Target, a putative bacterial pterin-4-alpha-carbinolamine dehydratase: MSPLSFQELESELKQLNGWTIENGKLHRAYQFPSFVEAFGFMSSLALVSEALGHHPEWFNVYNRVTIDLTTHDAGGITSKDIEWARKANQLEQFP

Starting nanobody (VHH): EVQLVESGGGLVQAGGSLRLSCVASGIDVEKYYIAWYRQPPGNERDWVATIGGSRIEYADSVKGRFTVSRDNAKNTLYLQMNSLEPEDTATYYCWDLNNQIWGQGTLVTVSS

Here is the predicted structure of the unmutated complex.
């Protein structure tokens, strides 16, 4: 799988509210009202990660979750990273 | 506040070289995707090259002639333009993908 070109990334990023590209990775920081909500979000995305066969680099402290997405074997951001980010955004809208 | 300031443009003869600079403030050029675009007179802005993370990409029209680099200590992006052709005449801009912010541009004129 090849990394997305810059033009592909630009197009995809316009449709991914809240996501940026930092240090060559697709990046987002979330802040939730509580630890339970942050953990629940991560738990739901763990299931998404297994279903997609693609897993984030992420970090949680209390109510904050920081996520970085990259496809290491491809040396950059691929459609797998985009799909994961899209699922994360969809999950925010579905309690 | 994010700002990008381009410089280094000027008049150069075909076959010549120029180096453009893009000085950034409010962002870290090492961490962000920054692109060079150009706008030929009377035309739309065209993508030229991008540096982000460890990847550098070029438009086909400039491959082998243009080189992007950055100096993280000066928070500055460079565009080295060699073997310039009259078709390279344009106002050159740098652009920050994350904030969608343009610089003011620097004019490059390549005479035959």
């Amino acid at each position: 799988m090849s990394p997305l070109s810059f033009q592909e990334l630009e197009s995809e990023l316009k449709q991914l509210n809240g996501w940026t590209i930092e240090n060559g990775k697709l990046h987002r920081a979330y802040q939730f009202p509580s630890f339970v909500e942050a953990f629940g979000f991560m738990s739901s995305l763990a299931l998404v990660s297994e279903a997609l066969g693609h897993h984030p680099e992420w970090f949680n402290v209390y109510n904050r979750v920081t996520i970085d997405l990259t496809t290491h074997d491809a040396g950059g951001i691929t459609s797998k990273d985009i799909e994961w980010a899209r699922k994360a955004n969809q999950l925010e809208q579905f309690p | 506040e994010v700002q990008l300031v381009e410089s280094g443009g000027g008049l150069v003869q075909a076959g010549g070289s120029l180096r453009l600079s893009c000085v950034a403030s409010g962002i870290d050029v090492e961490k962000y995707y920054i692109a060079w675009y150009r706008q030929p007179p009377g035309n739309e802005r065209d993508w030229v090259a991008t540096i982000g993370g460890s990847r550098i990409e070029y438009a086909d029209s400039v491959k082998g002639r243009f080189t992007v680099s950055r100096d993280n200590a000066k928070n500055t992006l460079y565009l080295q333009m060699n073997s310039l052709e009259p078709e390279d005449t344009a106002t050159y801009y740098c652009w920050d993908l994350n904030n969608q912010i343009w610089g003011q541009g620097t004019l490059v004129t390549v005479s035959s």

The site lies near the target's N-terminus. A helix presents Phe6, Leu9, Glu10 and Leu13, with Pro3 to Ser5 leading into it. Alongside runs a strand, Thr20 to Glu22, followed by a loop at Asn23 and Gly24. Numbering is sequential along each chain, so nanobody positions do not follow an antibody scheme.

All structures and effects on binding here are a prediction model's presumably reasonable guesses, and none is measured. Each mutant is made from, and compared with, the best design so far, called the reference. Mutations are always in the nanobody.

Mutant 1 combines Lys31 to Leu, Thr50 to Ile and Leu97 to His, and is predicted to weaken binding greatly. In the starting design, Lys31 of CDR1 shares a backbone hydrogen bond with the target's Asn23, Thr50 of CDR2 lies against target Phe6, and Leu97 of CDR3 covers target Phe6, Glu10 and Leu13. The mutant has no reliable pose. Polar histidine may suit that largely greasy patch poorly, but the three effects cannot be separated.

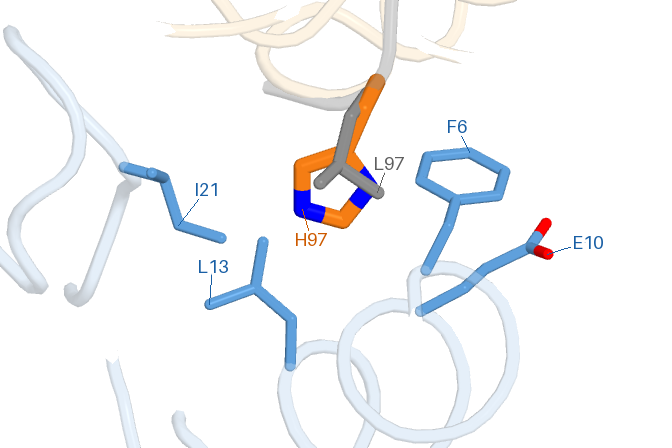
Leu97 to His, laid onto the reference pose by target Phe6, Glu10 and Leu13, with the old side chain gray, the new one orange and target residues blue. Throughout, dashed lines are the polar contacts of just the one model drawn; a bond that most other predictions lack is treated as absent in the text.

Mutant 2, Lys31 to Arg, leaves predicted affinity about the same. Arginine keeps the backbone hydrogen bond and packing with target Asn23 and adds a salt bridge to target Glu22. Exposed charge pairs often gain little over their interactions with water, which may apply here. The reference keeps Lys31.

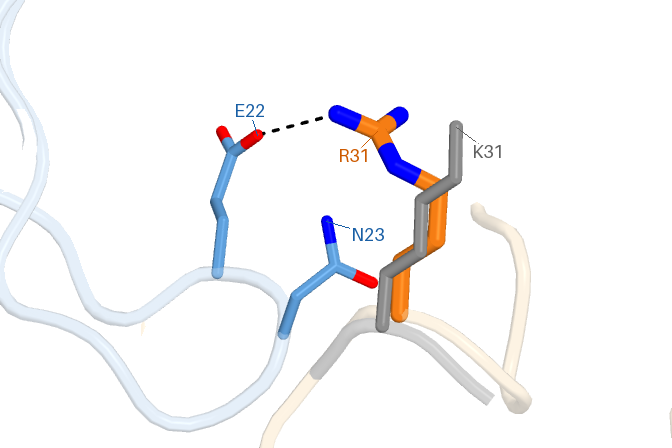
Lys31 to Arg, with target Glu22 and Asn23.

With Tyr33 to Ser and Leu97 to Phe, mutant 3 shows a large predicted loss. Tyr33 of CDR1 had rested on the target's Leu9 and Ile21, and Leu97 on its helix. No placement of the mutant is convincing. Serine offers little hydrophobic surface and phenylalanine may crowd the helix, though either could be responsible.

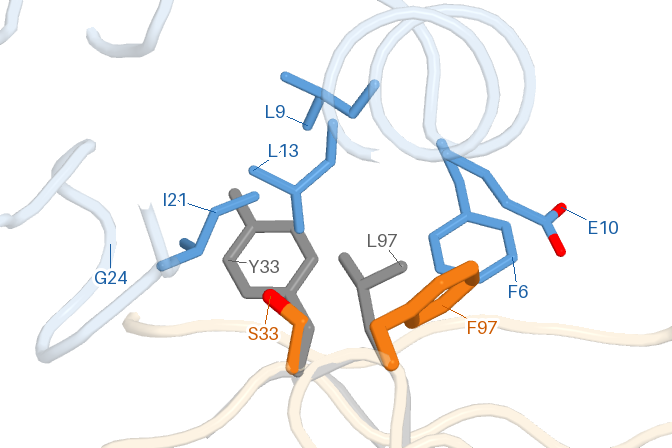
Leu97 to Phe and Tyr33 to Ser, overlaid on the reference pose near target Phe6, Leu9, Leu13 and Ile21.

Mutant 4 pairs Tyr33 to Gly with Gly52 to Met, and the modelled interaction gets stronger. Gly33 only grazes target Ile21, while CDR2 position 52, previously without a steady contact, now reaches target Leu9. Nanobody Tyr32 also loses its packing against target Glu22. Flexible, nonpolar methionine seems to take over part of the ring's job from the neighbouring loop. Both mutations enter the reference.

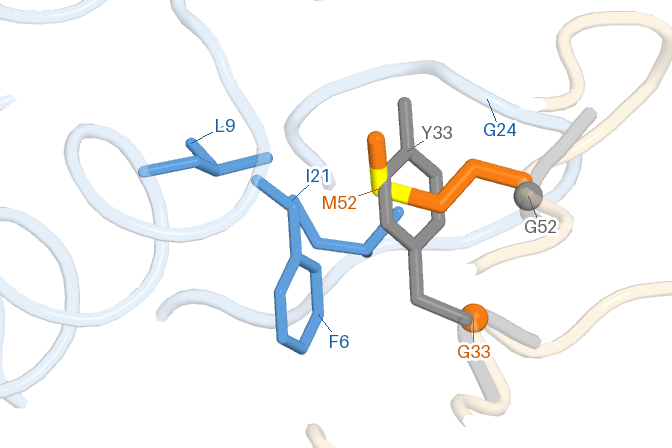
Tyr33 to Gly and Gly52 to Met, with target Phe6, Leu9, Ile21 and Gly24.

Mutant 5 carries Lys31 to Pro, Arg55 to Leu and Glu57 to Thr, and is expected to be a much weaker binder. Lys31 had its backbone bond to target Asn23. In CDR2, Arg55 lay against target Pro3, while Glu57 packed on target Ser5 and hydrogen-bonded to the Phe6 backbone. The mutant's pose is uncertain. Proline constrains the loop and threonine lacks glutamate's reach, so several contacts may be at risk.

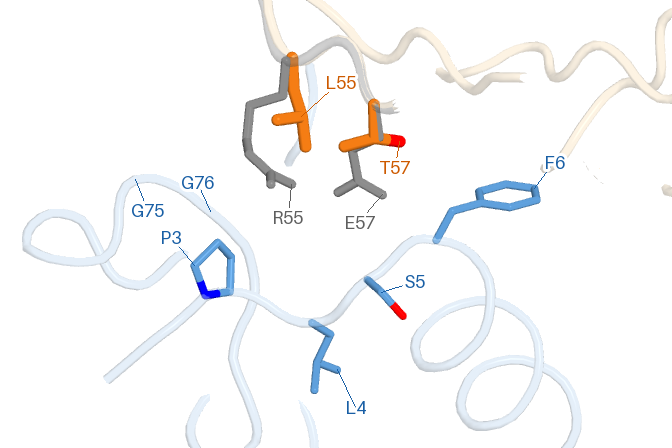
Arg55 to Leu and Glu57 to Thr, placed on the reference pose beside target Pro3, Leu4, Ser5 and Phe6.

In mutant 6, Lys31 to Arg, Tyr32 to Asp and Leu97 to Val together give a large predicted gain. Arg31 retains the backbone bond to target Asn23 and packs against Glu22. Asp32, like the tyrosine before it, hardly meets the target. Val97 keeps only target Phe6, giving up Glu10, Leu13 and Ile21, and nanobody Tyr37 loses its hydrogen bond to target Glu10. These contacts do not explain the gain. Arg31 alone was neutral in the starting design, but no single mutation can be credited. All three are carried forward.

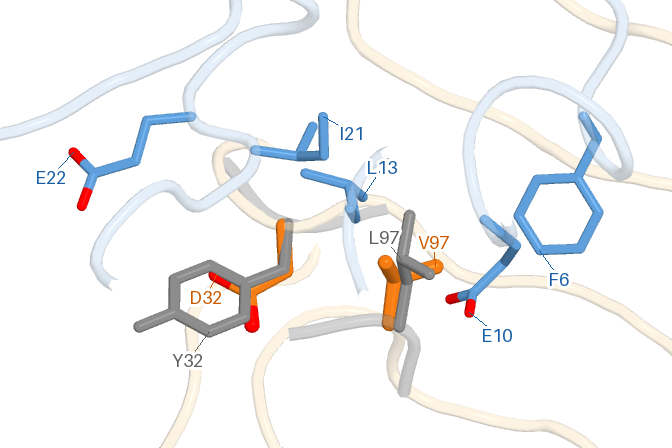
Leu97 to Val and Tyr32 to Asp, with target Phe6, Glu10, Leu13, Ile21 and Glu22.

Predicted affinity is far lower for mutant 7, which has Glu30 to Tyr, Arg55 to Thr and Asn98 to Tyr. Glu30 of CDR1 only brushed target Asn23, and Arg55 touched target Pro3. Asn98 of CDR3 did more, lying against target Thr20 and Ile21 and hydrogen-bonding to the Ile21 backbone. With no dependable pose, that bond is a suspect but not an established cause.

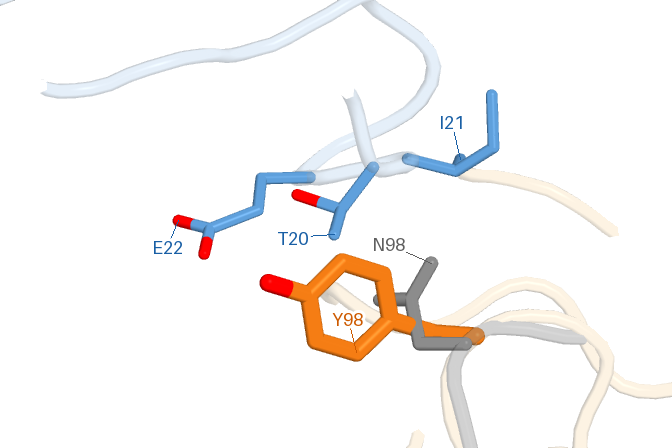
Asn98 to Tyr, superimposed on the reference pose by target Thr20, Ile21 and Glu22.

Mutant 8 is Asn98 to Tyr alone, and it is predicted to weaken binding sharply. This mutation is enough to leave the complex without a trustworthy pose, so it could account for mutant 7. Asparagine's compact amide suits the exposed backbone of a strand, and a long aromatic side chain probably cannot reproduce its bond to target Ile21.

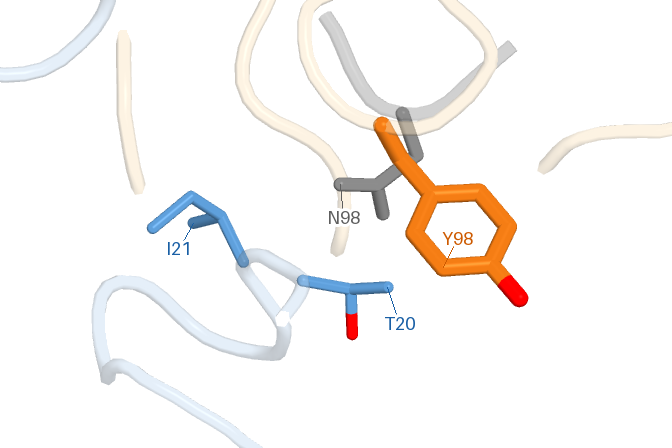
Asn98 to Tyr, with target Thr20 and Ile21.

For mutant 9, Gly33 to Met with Thr50 to Asn, the modelled interaction gets weaker. Met33 reaches target Phe6, Leu9 and Ile21, and Asn50 stays against Phe6. Nanobody Met52 adds target Gly24 and Ile77, and nanobody Trp95 gains a hydrogen bond to target Glu10. More contact is therefore no guarantee of a better design. The two methionines may crowd each other, or asparagine may be too polar beside the Phe6 ring.

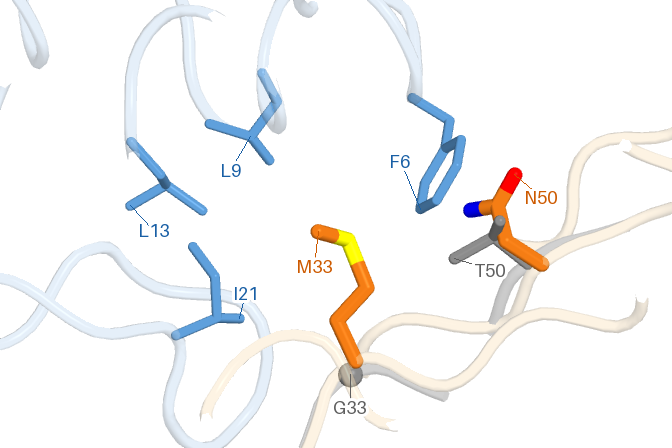
Gly33 to Met and Thr50 to Asn, with target Phe6, Leu9, Leu13 and Ile21.

Mutant 10, Arg31 to Ile plus Thr50 to Tyr, is expected to bind much more weakly. Arg31 had met the target's Glu22 and Asn23, and Thr50 its Phe6, but the mutant finds no settled position. Isoleucine is a poor chemical match for that polar edge, and tyrosine may be too large beside Phe6. Neither is tested alone.

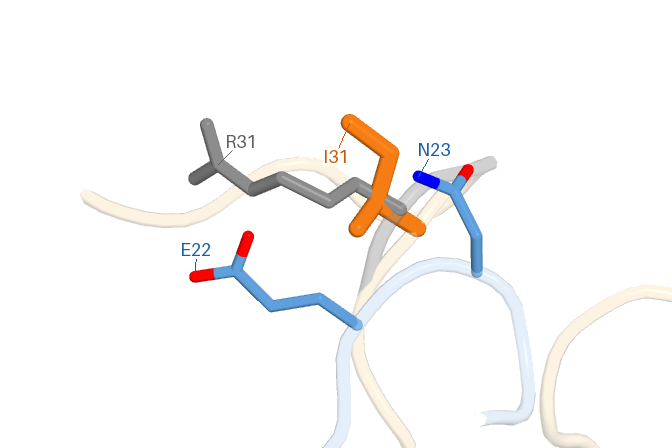
Arg31 to Ile, with target Glu22 and Asn23.

The single mutation Glu57 to Met makes mutant 11, a large predicted loss. Glutamate had packed against target Ser5 and hydrogen-bonded to the backbone of Phe6, and without it the pose becomes unreliable. Backbone NH groups at the start of a helix are good partners for a carboxylate. Methionine has similar length but no such group, which suggests that the polar tip is what matters.

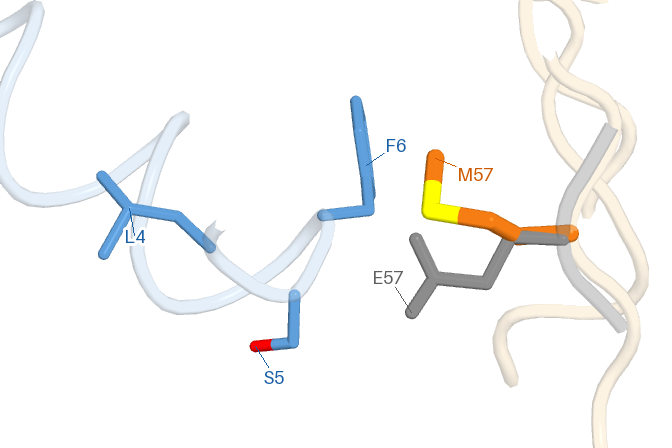
Glu57 to Met, with target Leu4, Ser5 and Phe6.

Mutant 12 restores the starting residue through Gly33 to Tyr, and predicted affinity is much lower. The ring contacts target Leu9, Ile21 and Gly24, but nanobody Met52 loses Leu9 and Arg31 loses Glu22. Tyr33 and Met52 apparently compete for the same space, so a residue that fitted the starting design no longer fits this one.

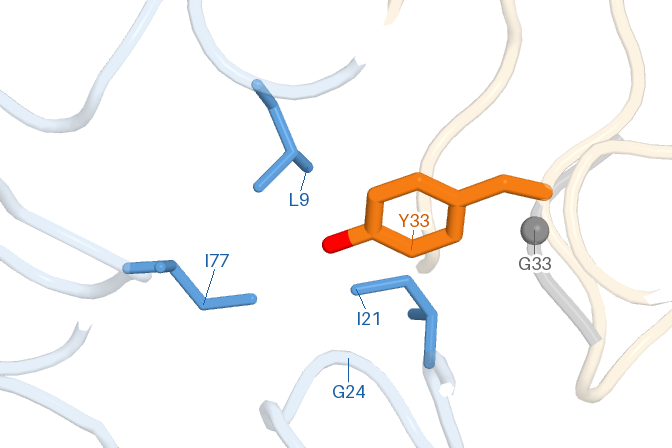
Gly33 to Tyr, with target Leu9, Ile21, Gly24 and Ile77.

Gly53 to Asn and Asn98 to Trp, in mutant 13, are predicted to weaken binding severely. Gly53 of CDR2 had skimmed the target's Asn23 and Gly24, while Asn98 held the backbone of its Ile21. No credible pose results. Tryptophan probably shares tyrosine's difficulty at position 98, although the new side chain at 53 may contribute.

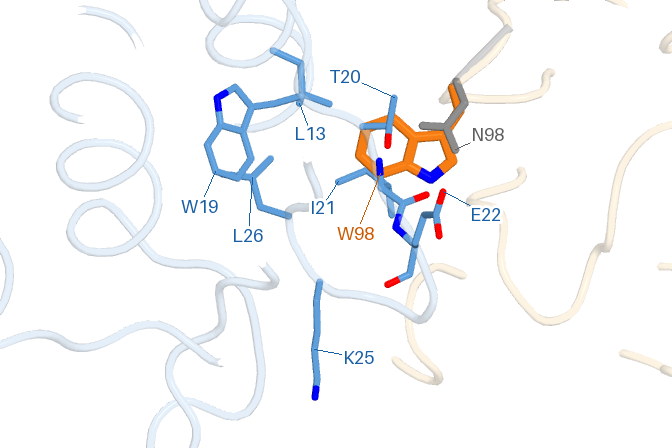
Asn98 to Trp, laid onto the reference pose near target Leu13, Trp19, Thr20 and Ile21.

Mutant 14, Gly33 to Ala, is expected to be a stronger binder. The added methyl group turns a glancing touch on target Ile21 into proper packing, and nanobody Trp95 gains a hydrogen bond to target Glu10. That bond also appeared in mutant 9, so it does not ensure a gain. Alanine seems to fill a small hydrophobic gap without displacing Met52, and it joins the reference.

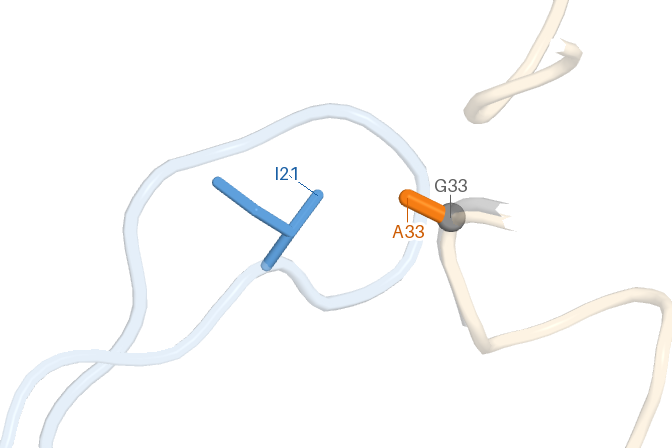
Gly33 to Ala, with target Ile21.

Mutant 15 combines Arg31 to Lys with Met52 to Glu, and the modelled interaction gets far weaker. Arg31 had packed against target Glu22, and Met52 against target Leu9 and Ile21. The new pose is undetermined. Lysine was compatible with earlier designs, so a charge on that hydrophobic pair is the likelier problem, though this is not isolated.

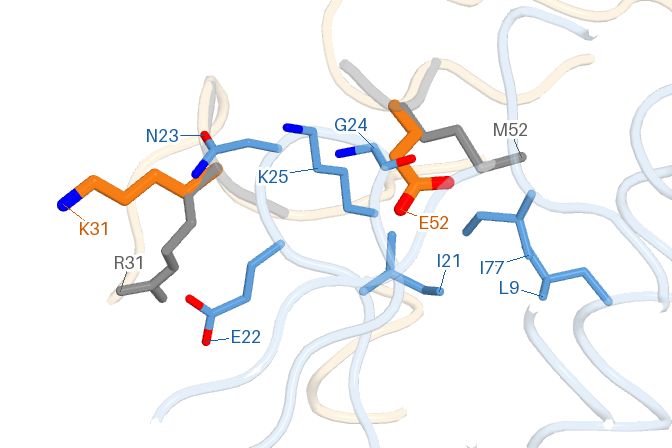
Met52 to Glu and Arg31 to Lys, overlaid on the reference pose by target Leu9, Ile21, Glu22 and Asn23.

A large predicted loss follows Gly53 to Asp and Arg55 to Phe in mutant 16. Gly53 had sat close to the target's Asn23 and Gly24, and Arg55 against its Pro3. The mutant cannot be placed with confidence. Aspartate adds bulk and charge by the loop, while phenylalanine replaces a flexible, charged side chain with a rigid ring. Their shares are unknown.

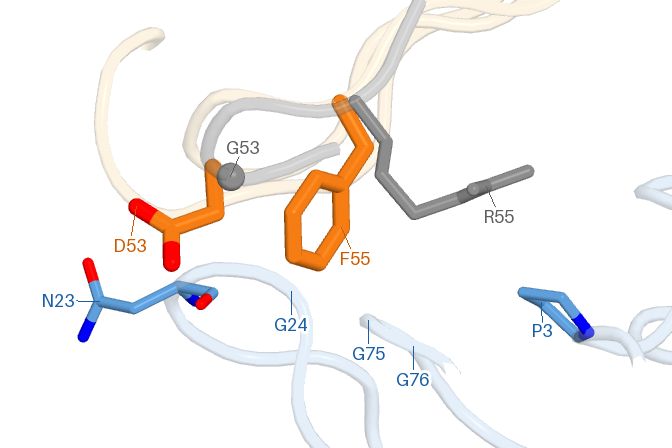
Arg55 to Phe and Gly53 to Asp, placed on the reference pose near target Pro3, Asn23 and Gly24.

Mutant 17 changes only Gly53 to Thr, and predicted affinity is far lower. Threonine packs against target Asn23 and hydrogen-bonds to the Gly24 backbone, and nanobody Glu57 gains packing on target Phe6. However, nanobody Tyr37 leaves Phe6, and Trp95 loses its bond to target Glu10. A side chain here may shift the whole nanobody, trading central contacts for peripheral ones.

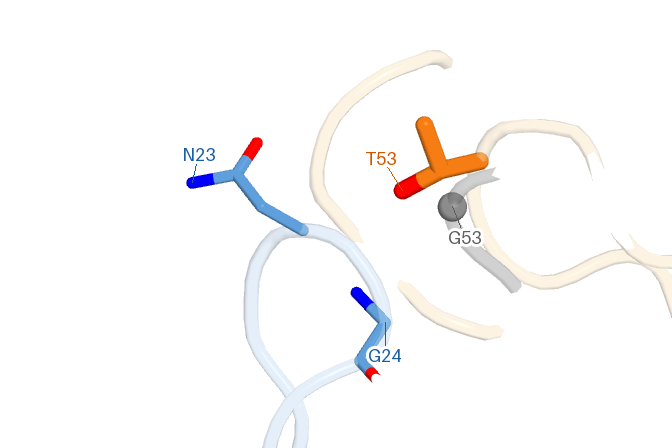
Gly53 to Thr, with target Asn23 and Gly24.

With Arg31 to Asn, Ala35 to Lys and Asn98 to Asp, mutant 18 is expected to be a far weaker binder. The original residues met the target at Glu22 and Asn23, at Phe6, and at Thr20 and Ile21, respectively. No clear pose remains. Lysine puts a long, charged side chain by the Phe6 ring, and aspartate, though shaped like asparagine, lacks its hydrogen bond donor. Any of the three could contribute.

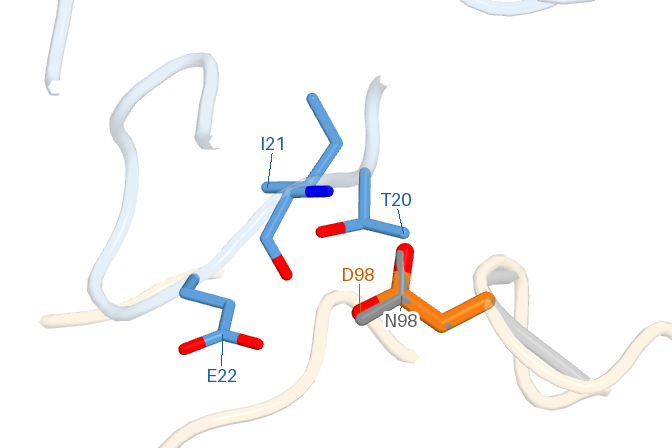
Asn98 to Asp, superimposed on the reference pose by target Thr20, Ile21 and Glu22.

Mutant 19, Ala33 to Lys and Ala35 to Gly, is predicted to weaken binding greatly. These CDR1 alanines had packed against target Ile21 and Phe6, respectively, and the mutant has no well-defined pose. Lysine is probably too long and polar for position 33, while glycine removes a methyl group from beside Phe6. The two effects are not separated.

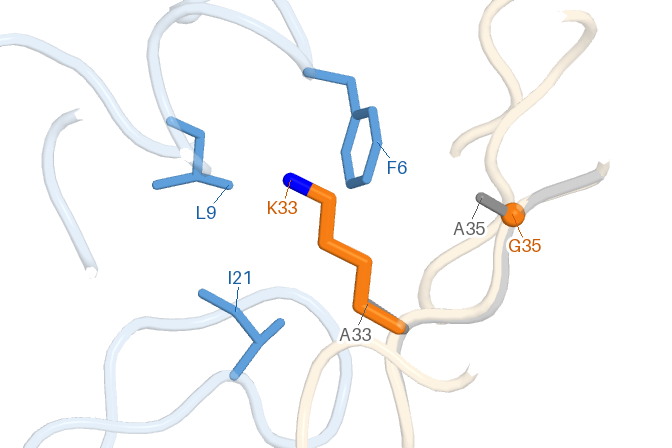
Ala33 to Lys and Ala35 to Gly, laid onto the reference pose near target Phe6, Leu9 and Ile21.

The best design overall is mutant 14: EVQLVESGGGLVQAGGSLRLSCVASGIDVERDAIAWYRQPPGNERDWVATIMGSRIEYADSVKGRFTVSRDNAKNTLYLQMNSLEPEDTATYYCWDVNNQIWGQGTLVTVSS

It differs from the start by Lys31 to Arg, Tyr32 to Asp, Tyr33 to Ala, Gly52 to Met and Leu97 to Val. Its predicted affinity is much higher, and its interface is modelled with confidence.

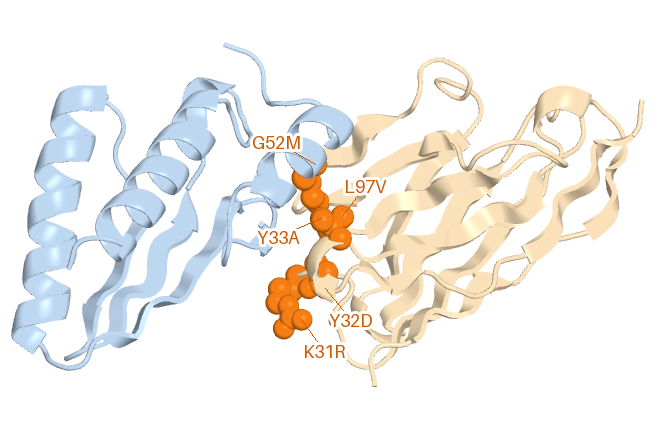
The whole final complex, with the target pale blue, the nanobody pale orange and side chains that differ from the start as orange spheres.

The predictions favor a binder that encloses the target's Phe6, here with Ala35, Thr50, Val97 and the framework aromatics Tyr37 and Trp47. Tyr37 and Trp95 also hydrogen-bond to target Glu10. The target's Leu9 and Ile21 are best served by a flexible hydrophobic side chain at nanobody position 52 paired with a small one at 33: methionine and alanine.

Around this core, the predictions favor polar groups that reach the target's backbone, namely Glu57 to Phe6 and Asn98 to Ile21. Replacing either alone brings a large predicted loss. Arg31 along target Glu22 and Asn23, Arg55 on target Pro3, and Asp32 belong to the best design, but their individual value is less certain.

The modelled results argue against bulk at position 33 beside Met52, aromatics at 98, and replacing Gly53. Less firmly, since those mutations came in combinations, they argue against charges facing the target's hydrophobic residues and larger side chains around its Phe6. An added contact appears to help only when the rest of the interface stays in place.